The target is stage III sporulation protein D, a bacterial protein, shown here as a sequence that may be a single domain: MKGDPVQRAVLLGEYIVQHGATVRAAAAAFGCSKSTVHKDVSWRLRGISPTLFRQVQAILARNKAERHLRGGAATREKYSRLHHTAHPAH

The starting binder is an antibody Fv with a heavy and a light chain: VH: EVQLQQSGPGLVKPSQTLSLTCAISGDSITSNSVLWNWIRQSPSRGLEWLGRTFYALKWYNDYAVSVKSRITINPDTSKNQFSLQLNSVTPEDTAVYYCARLKVLSDDSPHTGVLGVWGQGTMVTVSS VL: QAVVTQPASVSGSPGQSITISCTGTSSDVRDFDYVSWYQQHPGKAPKLIIYEDSKRPSGISYRFSGSKSGNTASLTISGLQAEDEANYYCSSFADFFSFGGGTKVTVL

In silico complex, binder last:
Amino acid sequence: MKGDPVQRAVLLGEYIVQHGATVRAAAAAFGCSKSTVHKDVSWRLRGISPTLFRQVQAILARNKAERHLRGGAATREKYSRLHHTAHPAH
Amino acid sequence: EVQLQQSGPGLVKPSQTLSLTCAISGDSITSNSVLWNWIRQSPSRGLEWLGRTFYALKWYNDYAVSVKSRITINPDTSKNQFSLQLNSVTPEDTAVYYCARLKVLSDDSPHTGVLGVWGQGTMVTVSS
Amino acid sequence: QAVVTQPASVSGSPGQSITISCTGTSSDVRDFDYVSWYQQHPGKAPKLIIYEDSKRPSGISYRFSGSKSGNTASLTISGLQAEDEANYYCSSFADFFSFGGGTKVTVL
């Protein structure tokens, strides 16, 4: 991305929405730091496109929730196999 | 150097559509880091941002929640201008309407934008 | 809700200095970042006089100065002149372009 912080912020935002991407994945795809991605989509984009900002924040919140569920499910699955007990998926 | 010239009717009947145009000189509607805004002003509401359009490889729009269901802002690149349409108007939409150019000034200041250039204003009265 | 608040009016005599306050009401510091000030004479469009808290656009008199401390921004007009009688609005860029309610400056 060259020289236009408006263009960079909206392109990063759209990538995150289109791919369900994490900040790390977007940073890798665009060849910029995670810090730059976070600043662009959490601070800059809020003032440029509130609509896209809200969509991005929904994706990032969903990604965070899915990490908790996957982490919890993986832990429950491990204990289930070891102790022959099952835990409901959350 | 950059100038915004507004045009459109000043009297609109209730339930009809308010329609205004903002012509840009001294700048391109597709200029980098520029957002093209409509703002209105009334004694009861003060200055109220309505929405914007801008170009970043494609066209984007953002609208204030208060008018989102009734507003459309369209760019016209061939005429270097942008428009406001506000549907189903009531007397509460009576205001002076301004177009304004917002320039995002710095990569180091992500919250910085300035409305440095304004159109001359159009008084729109919504009345039977 | 209003994101920023201003006093309704401020008055001063020619030659004096006056200060107009603009106070952020949100707990989110991003809602009150990089304040701009606009001057509006009757029947005219608003005119940008201060941006990024304290910077003046080209052509704006040194008599206008801006500052910010915490969640309060201030516009100071020194050497008050009759032509300074106008409404003054503060705004922040960060969240839906909130404008203050405006302050009428009266020159006595």

The site is largely helical. It includes a hydrophobic patch (V6, V10, L11, I48), acidic D4 and E14, and basic R8, R44 and R46, with W43 and P50 nearby. Binder residues are labelled heavy or light and numbered sequentially along each chain, and unlabelled residues are the target's. All structures and binding outcomes are computed predictions, not experimental measurements.

## Mutant 1: heavy 60

The mutation is Y to K at heavy position 60, in CDR-H2, where tyrosine contacts V10 and hydrogen-bonds to E14. In this mutant, the binder's predicted hold on the target is weaker. Lysine still touches V10 and forms a salt bridge with E14, but heavy K58 loses its own. The mutant probably gives up aromatic surface merely to relocate a charge pair.

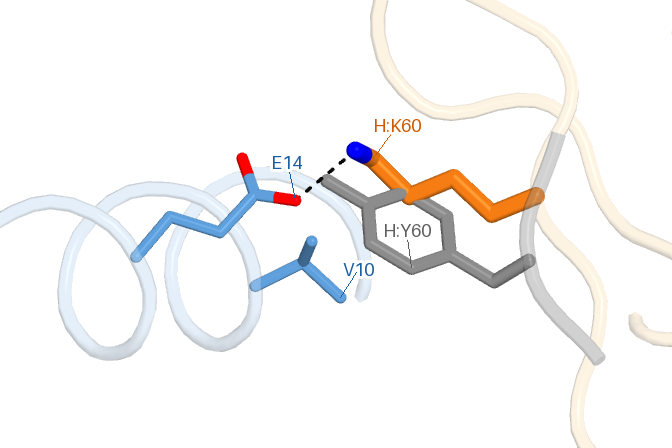
Heavy Y to K at position 60 near V10 and E14, with the old side chain gray, the new one orange and target residues blue. The close-ups each come from a single predicted structure, whose polar contacts are dashed; the discussion ignores those that don't recur across predictions.

## Mutant 2: light 96

The mutation is F to W at light position 96, in CDR-L3, where phenylalanine rests on P50. The modelled binder holds on about as tightly as the running best, still the starting design. Tryptophan makes no steady target contact, suggesting that a ring here contributes little.

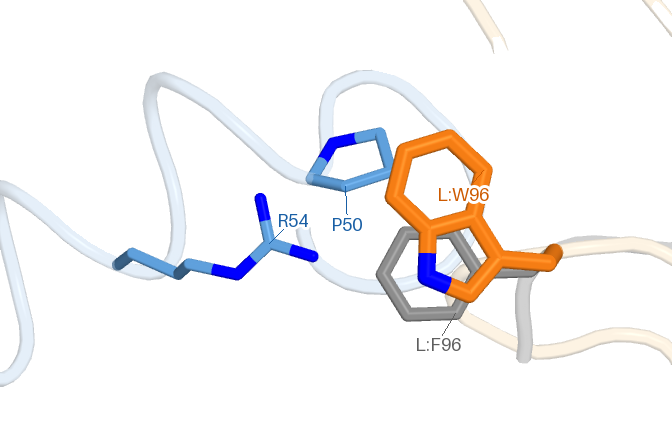
Light F to W at position 96, with P50 and R54.

## Mutant 3: heavy 32

The mutation is N to L at heavy position 32, in CDR-H1, where asparagine lies against D4. It is expected to leave binding about as is. Leucine keeps that contact, which apparently needs no polar group. Elsewhere, light D28 loses its salt bridge with R46 at no evident cost.

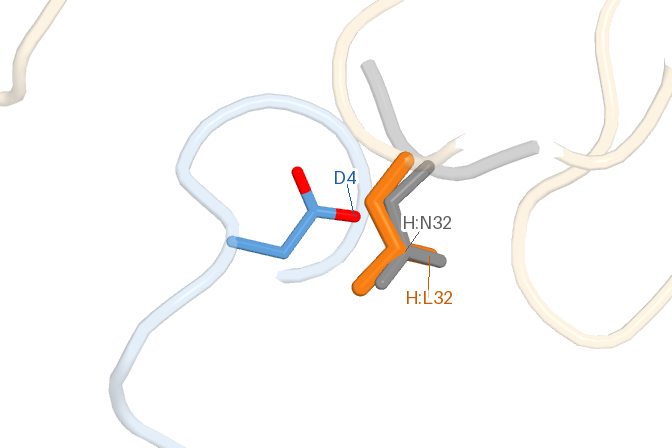
Heavy N to L at position 32, with D4.

## Mutant 4: heavy 54

The mutation is F to P at heavy position 54, in CDR-H2, where the ring covers V6, V10 and I48. Predicted binding is far weaker than that of the running best. The complex cannot be placed with confidence, so its contacts are unknown. Proline removes the ring and constrains the backbone, and either may be responsible.

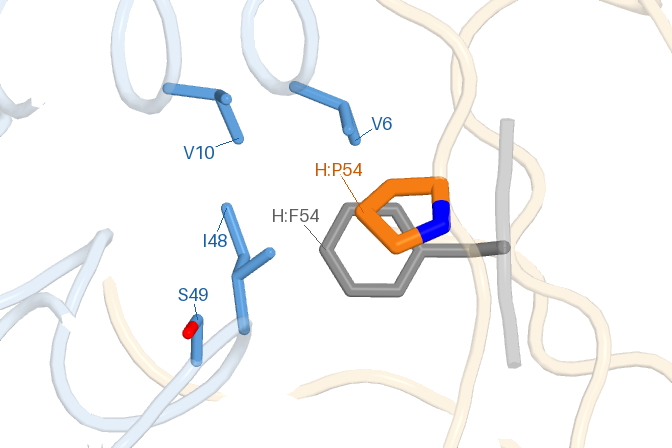
Heavy F to P at position 54, with V6, V10, I48 and S49.

## Mutant 5: heavy 54

The mutation is F to L at heavy position 54, replacing the same ring over V6, V10 and I48. The predicted hold on the target is weaker. Leucine only grazes these residues, while light D28 loses its salt bridge with R46 and light R30 its hydrogen bond to the S42 backbone. Hydrophobicity alone seems insufficient without the reach of the ring.

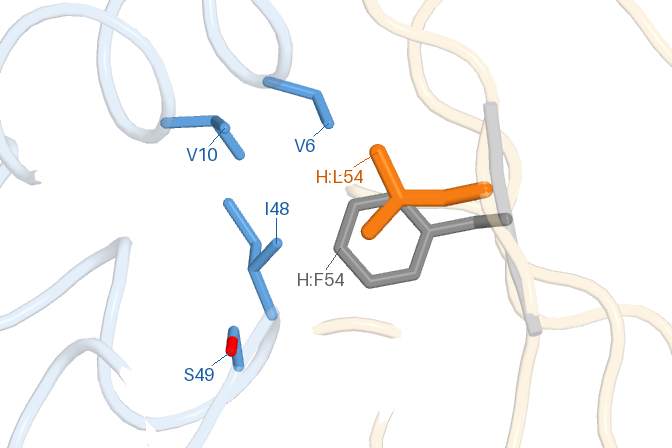
Heavy F to L at position 54, with V6, V10, I48 and S49.

## Mutant 6: heavy 57

The mutation is L to K at heavy position 57, in CDR-H2, where leucine touches Q7 and L11. The modelled binder holds on about as tightly as the running best. Lysine keeps Q7 but not L11. Light R30 gains a backbone hydrogen bond to R46, and light F96 leaves P50. The L11 contact appears dispensable, or its loss is offset.

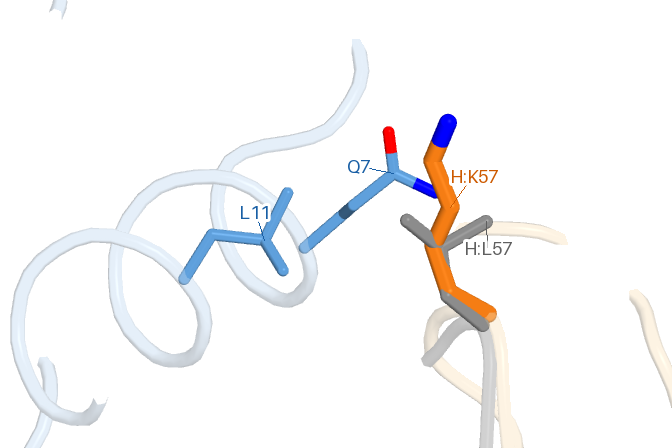
Heavy L to K at position 57, with Q7 and L11.

## Mutant 7: heavy 60

The mutation is Y to W at heavy position 60, where tyrosine meets V10 and hydrogen-bonds to E14. It is expected to improve binding, and the mutant becomes the running best. Tryptophan loses the hydrogen bond but lies against V10, E14 and now L52. Taken with the lysine result, this suggests that broad aromatic packing matters more here than a polar bond to E14.

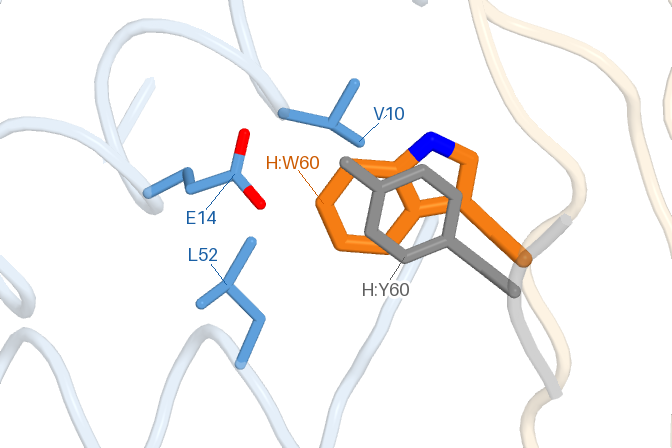
Heavy Y to W at position 60, with V10, E14 and L52.

## Mutant 8: heavy 33

The mutation is S to N at heavy position 33, in CDR-H1, where serine hydrogen-bonds to D4. Predicted binding is stronger than that of the running best, and the mutation is carried forward. The longer amide hydrogen-bonds to the backbone of G3 and V6 and nestles against P5 and V6, which may anchor the target's N-terminal end. Heavy L35 leaves V6, and the light chain loses both the attraction of light D28 to R46 and the like-charge approach of light R30 to it.

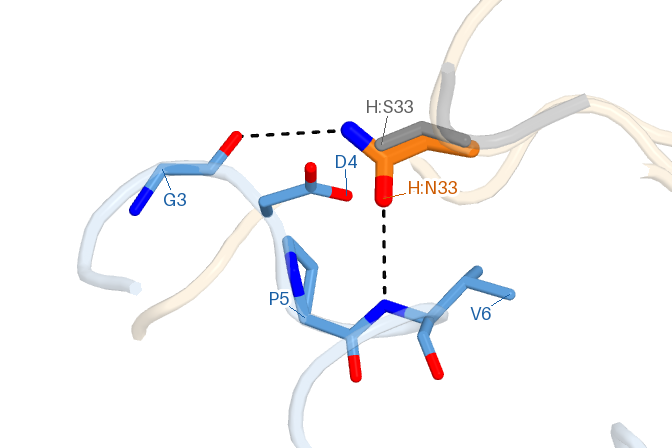
Heavy S to N at position 33, with G3, D4, P5 and V6.

## Mutant 9: light 96

The mutation is F to G at light position 96, where the ring sits against P50. The predicted hold on the target is stronger, making this the running best. Glycine only brushes R46, G47 and P50, but heavy W49 now meets P50, heavy L35 meets V6 and heavy H111 meets W43. In exchange, heavy W60 leaves L52, heavy T112 leaves G47, and heavy S106 loses its backbone hydrogen bond to R44. Since tryptophan brings no predicted gain here, removing bulk plausibly lets the target settle against the heavy chain.

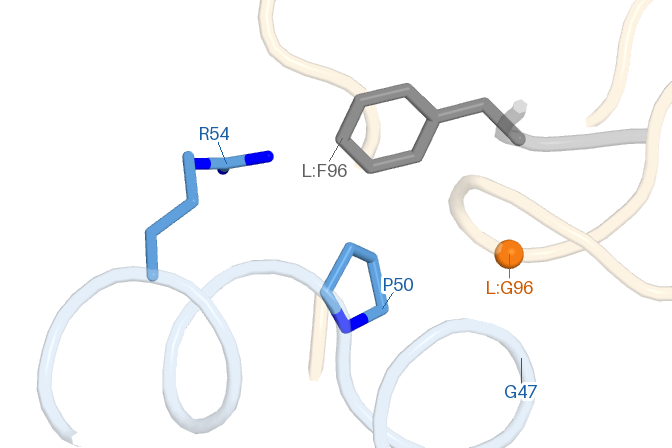
Light F to G at position 96, with G47, P50 and R54.

## Mutant 10: heavy 111

The mutation is H to N at heavy position 111, in CDR-H3, where histidine leans on W43. The modelled binder holds on about as tightly as the running best, so histidine stays. Asparagine only skims W43 and R44, while heavy S106 regains its backbone hydrogen bond to R44, perhaps in compensation.

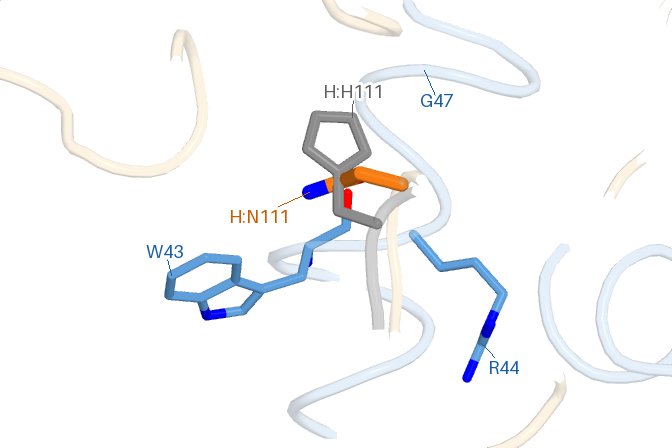
Heavy H to N at position 111, with W43, R44 and G47.

## Mutant 11: light 28

The mutation is D to R at light position 28, in CDR-L1, where aspartate again forms a salt bridge with R46 in the running best. It is expected to leave binding about as is. Arginine finds no steady partner, light V29 leaves W43, and light R30 loses its bond to S42. Light R30 also moves clear of the like-charged R46, which may balance these losses.

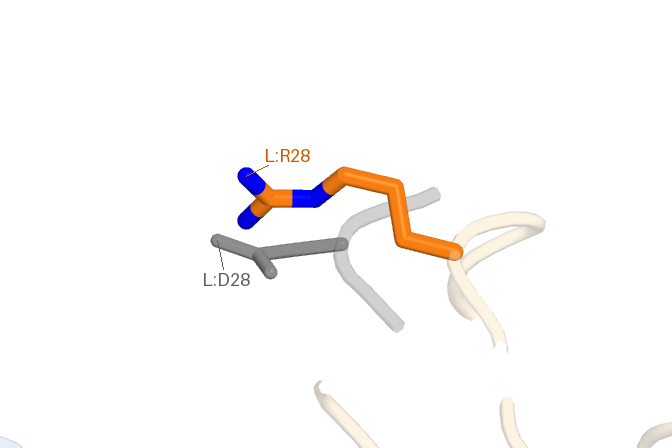
Light D to R at position 28, with the old binder laid onto the new pose and no target residue close enough to draw.

## Mutant 12: light 95

The mutation is D to S at light position 95, in CDR-L3, where aspartate forms a salt bridge with R54 and a backbone-to-backbone hydrogen bond with R46. Predicted binding is on par with that of the running best. Serine keeps only the backbone bond, and heavy S106 gains one to R44. The charge appears nonessential.

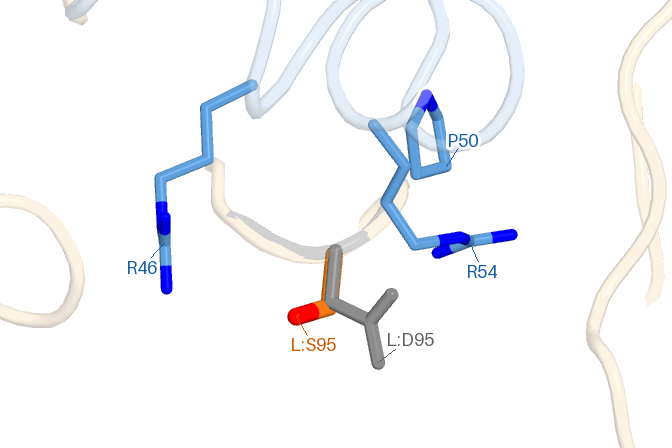
Light D to S at position 95, with R46, P50 and R54.

## Mutant 13: heavy 106

The mutation is S to D at heavy position 106, in CDR-H3, where serine has only marginal contact with R44. The predicted hold on the target is essentially unchanged. Aspartate grazes P5 and R44 without forming a salt bridge, so the added charge seems to go unused.

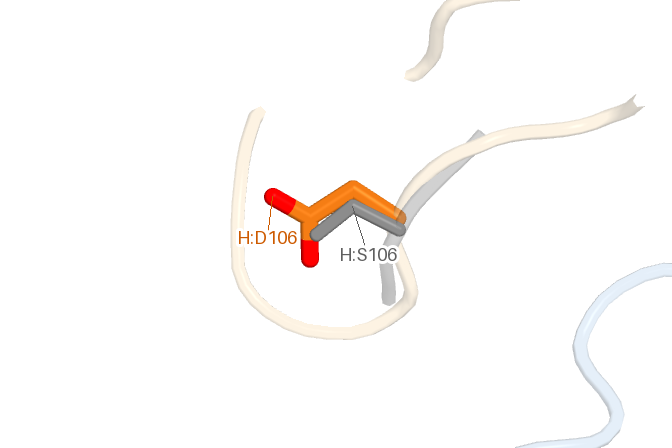
Heavy S to D at position 106, with no target residue close enough to draw.

## Mutant 14: heavy 57

The mutation is L to V at heavy position 57, where leucine contacts Q7 and L11. The modelled binder holds on about as tightly as the running best. Valine preserves both contacts, and together with lysine it points to a tolerant position.

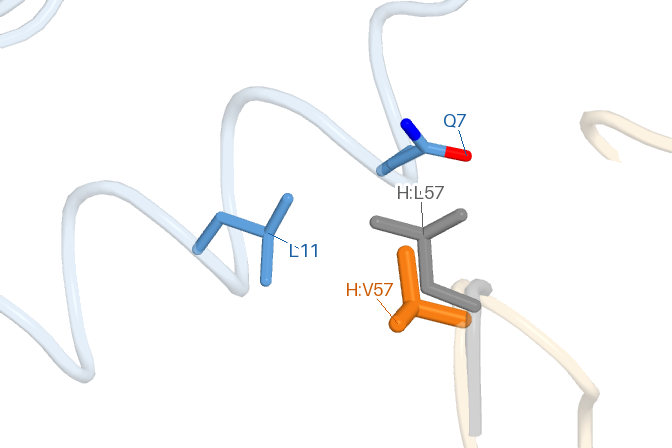
Heavy L to V at position 57, with Q7 and L11.

## Mutant 15: light 95

The mutation is D to E at light position 95, where aspartate pairs with R54 and bonds to R46 through the backbone. It is expected to leave binding about as is. The longer glutamate keeps both interactions and adds a salt bridge with R46. The backbone bond, shared by all residues tried here, may matter more than charge.

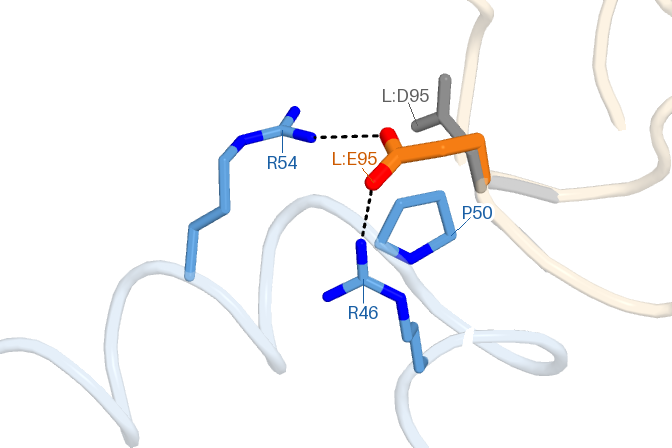
Light D to E at position 95, with R46, P50 and R54.

## Mutant 16: light 28

The mutation is D to W at light position 28, replacing the aspartate paired with R46. Predicted binding is on par with that of the running best. Tryptophan lies against R46, and light F32 meets W43 as light V29 leaves it. Light R30 loses its bond to S42, and light D31 its salt bridge with R46. As with arginine, the loop seems able to rearrange at little cost.

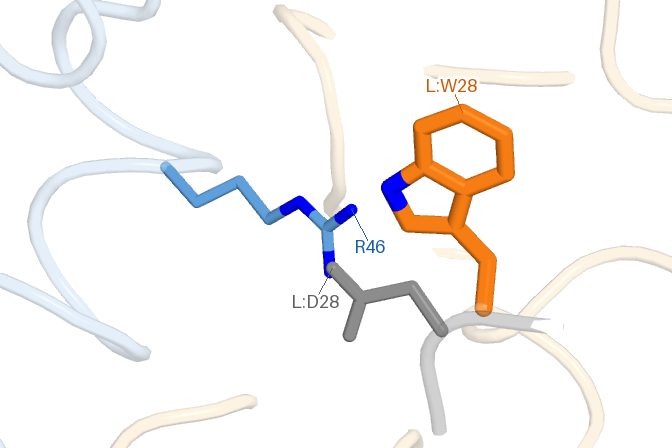
Light D to W at position 28, with R46, and the old binder laid onto the new pose.

## Mutant 17: heavy 33

The mutation is N to S at heavy position 33, a reversion of the residue that bonds to the G3 and V6 backbone and touches D4, P5 and V6. The predicted hold on the target is essentially unchanged, and asparagine stays. Serine again hydrogen-bonds to D4. The earlier advantage of asparagine may be modest or may fade once light G96 is present, and the contacts do not settle which.

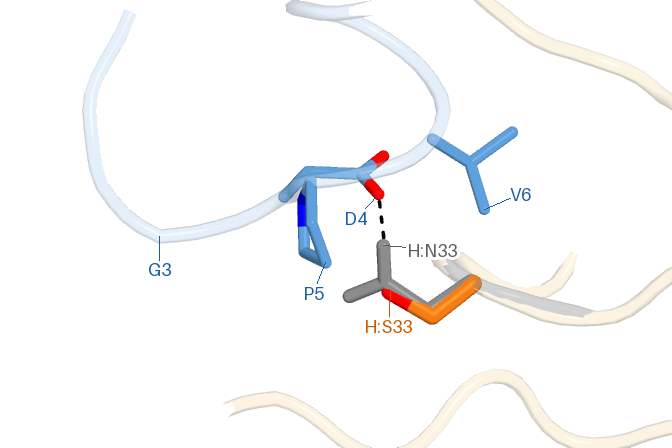
Heavy N to S at position 33, with G3, D4, P5 and V6.

## Mutant 18: heavy 109

The mutation is S to T at heavy position 109, in CDR-H3, where serine makes a backbone hydrogen bond with R44. The modelled binder holds on about as tightly as the running best. Threonine only brushes R44, but heavy S106 takes up a backbone bond to it, so the loop apparently swaps one link for another.

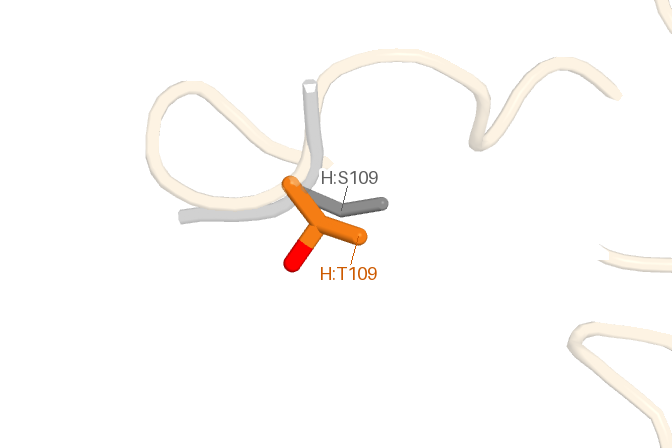
Heavy S to T at position 109, with no target residue close enough to draw.

## The best design and what the target wants

Mutant 9 is the best overall, carrying Y to W at heavy position 60, S to N at heavy position 33 and F to G at light position 96. Its interface is modelled with confidence, and its predicted binding is far stronger than that of the starting design.

Its sequence is: VH: EVQLQQSGPGLVKPSQTLSLTCAISGDSITSNNVLWNWIRQSPSRGLEWLGRTFYALKWWNDYAVSVKSRITINPDTSKNQFSLQLNSVTPEDTAVYYCARLKVLSDDSPHTGVLGVWGQGTMVTVSS VL: QAVVTQPASVSGSPGQSITISCTGTSSDVRDFDYVSWYQQHPGKAPKLIIYEDSKRPSGISYRFSGSKSGNTASLTISGLQAEDEANYYCSSFADGFSFGGGTKVTVL

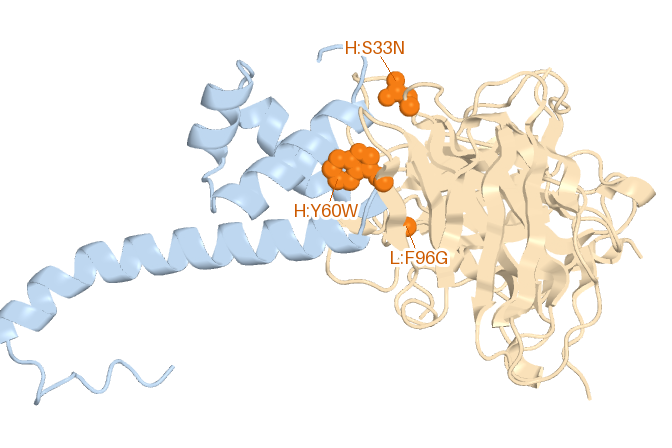
The whole final complex, with the target pale blue, the binder pale orange and side chains that differ from the start as orange spheres.

The predictions favor large aromatic side chains on the hydrophobic patch: phenylalanine at heavy 54 over V6, V10 and I48, and tryptophan at heavy 60 against V10 and E14. They favor glycine over a ring at light 96, apparently leaving P50 to heavy W49. Asparagine suits heavy 33, although serine does about as well in the final background.

Polar contacts surround this core. Heavy R52 bonds to the G47 and I48 backbone, heavy K58 pairs with E14, heavy D62 bonds to S49 and T51, and heavy D107 pairs with R8 and R44. These persist from start to finish, but their importance is untested.

Heavy 32, 57, 106, 109 and 111 and light 28 and 95 accept the substitutions tried, and adding or removing salt bridges at those light positions barely changes predicted binding. The predictions argue against trading the aromatic rings of CDR-H2 for lysine at heavy 60, leucine at heavy 54 or, above all, proline at heavy 54.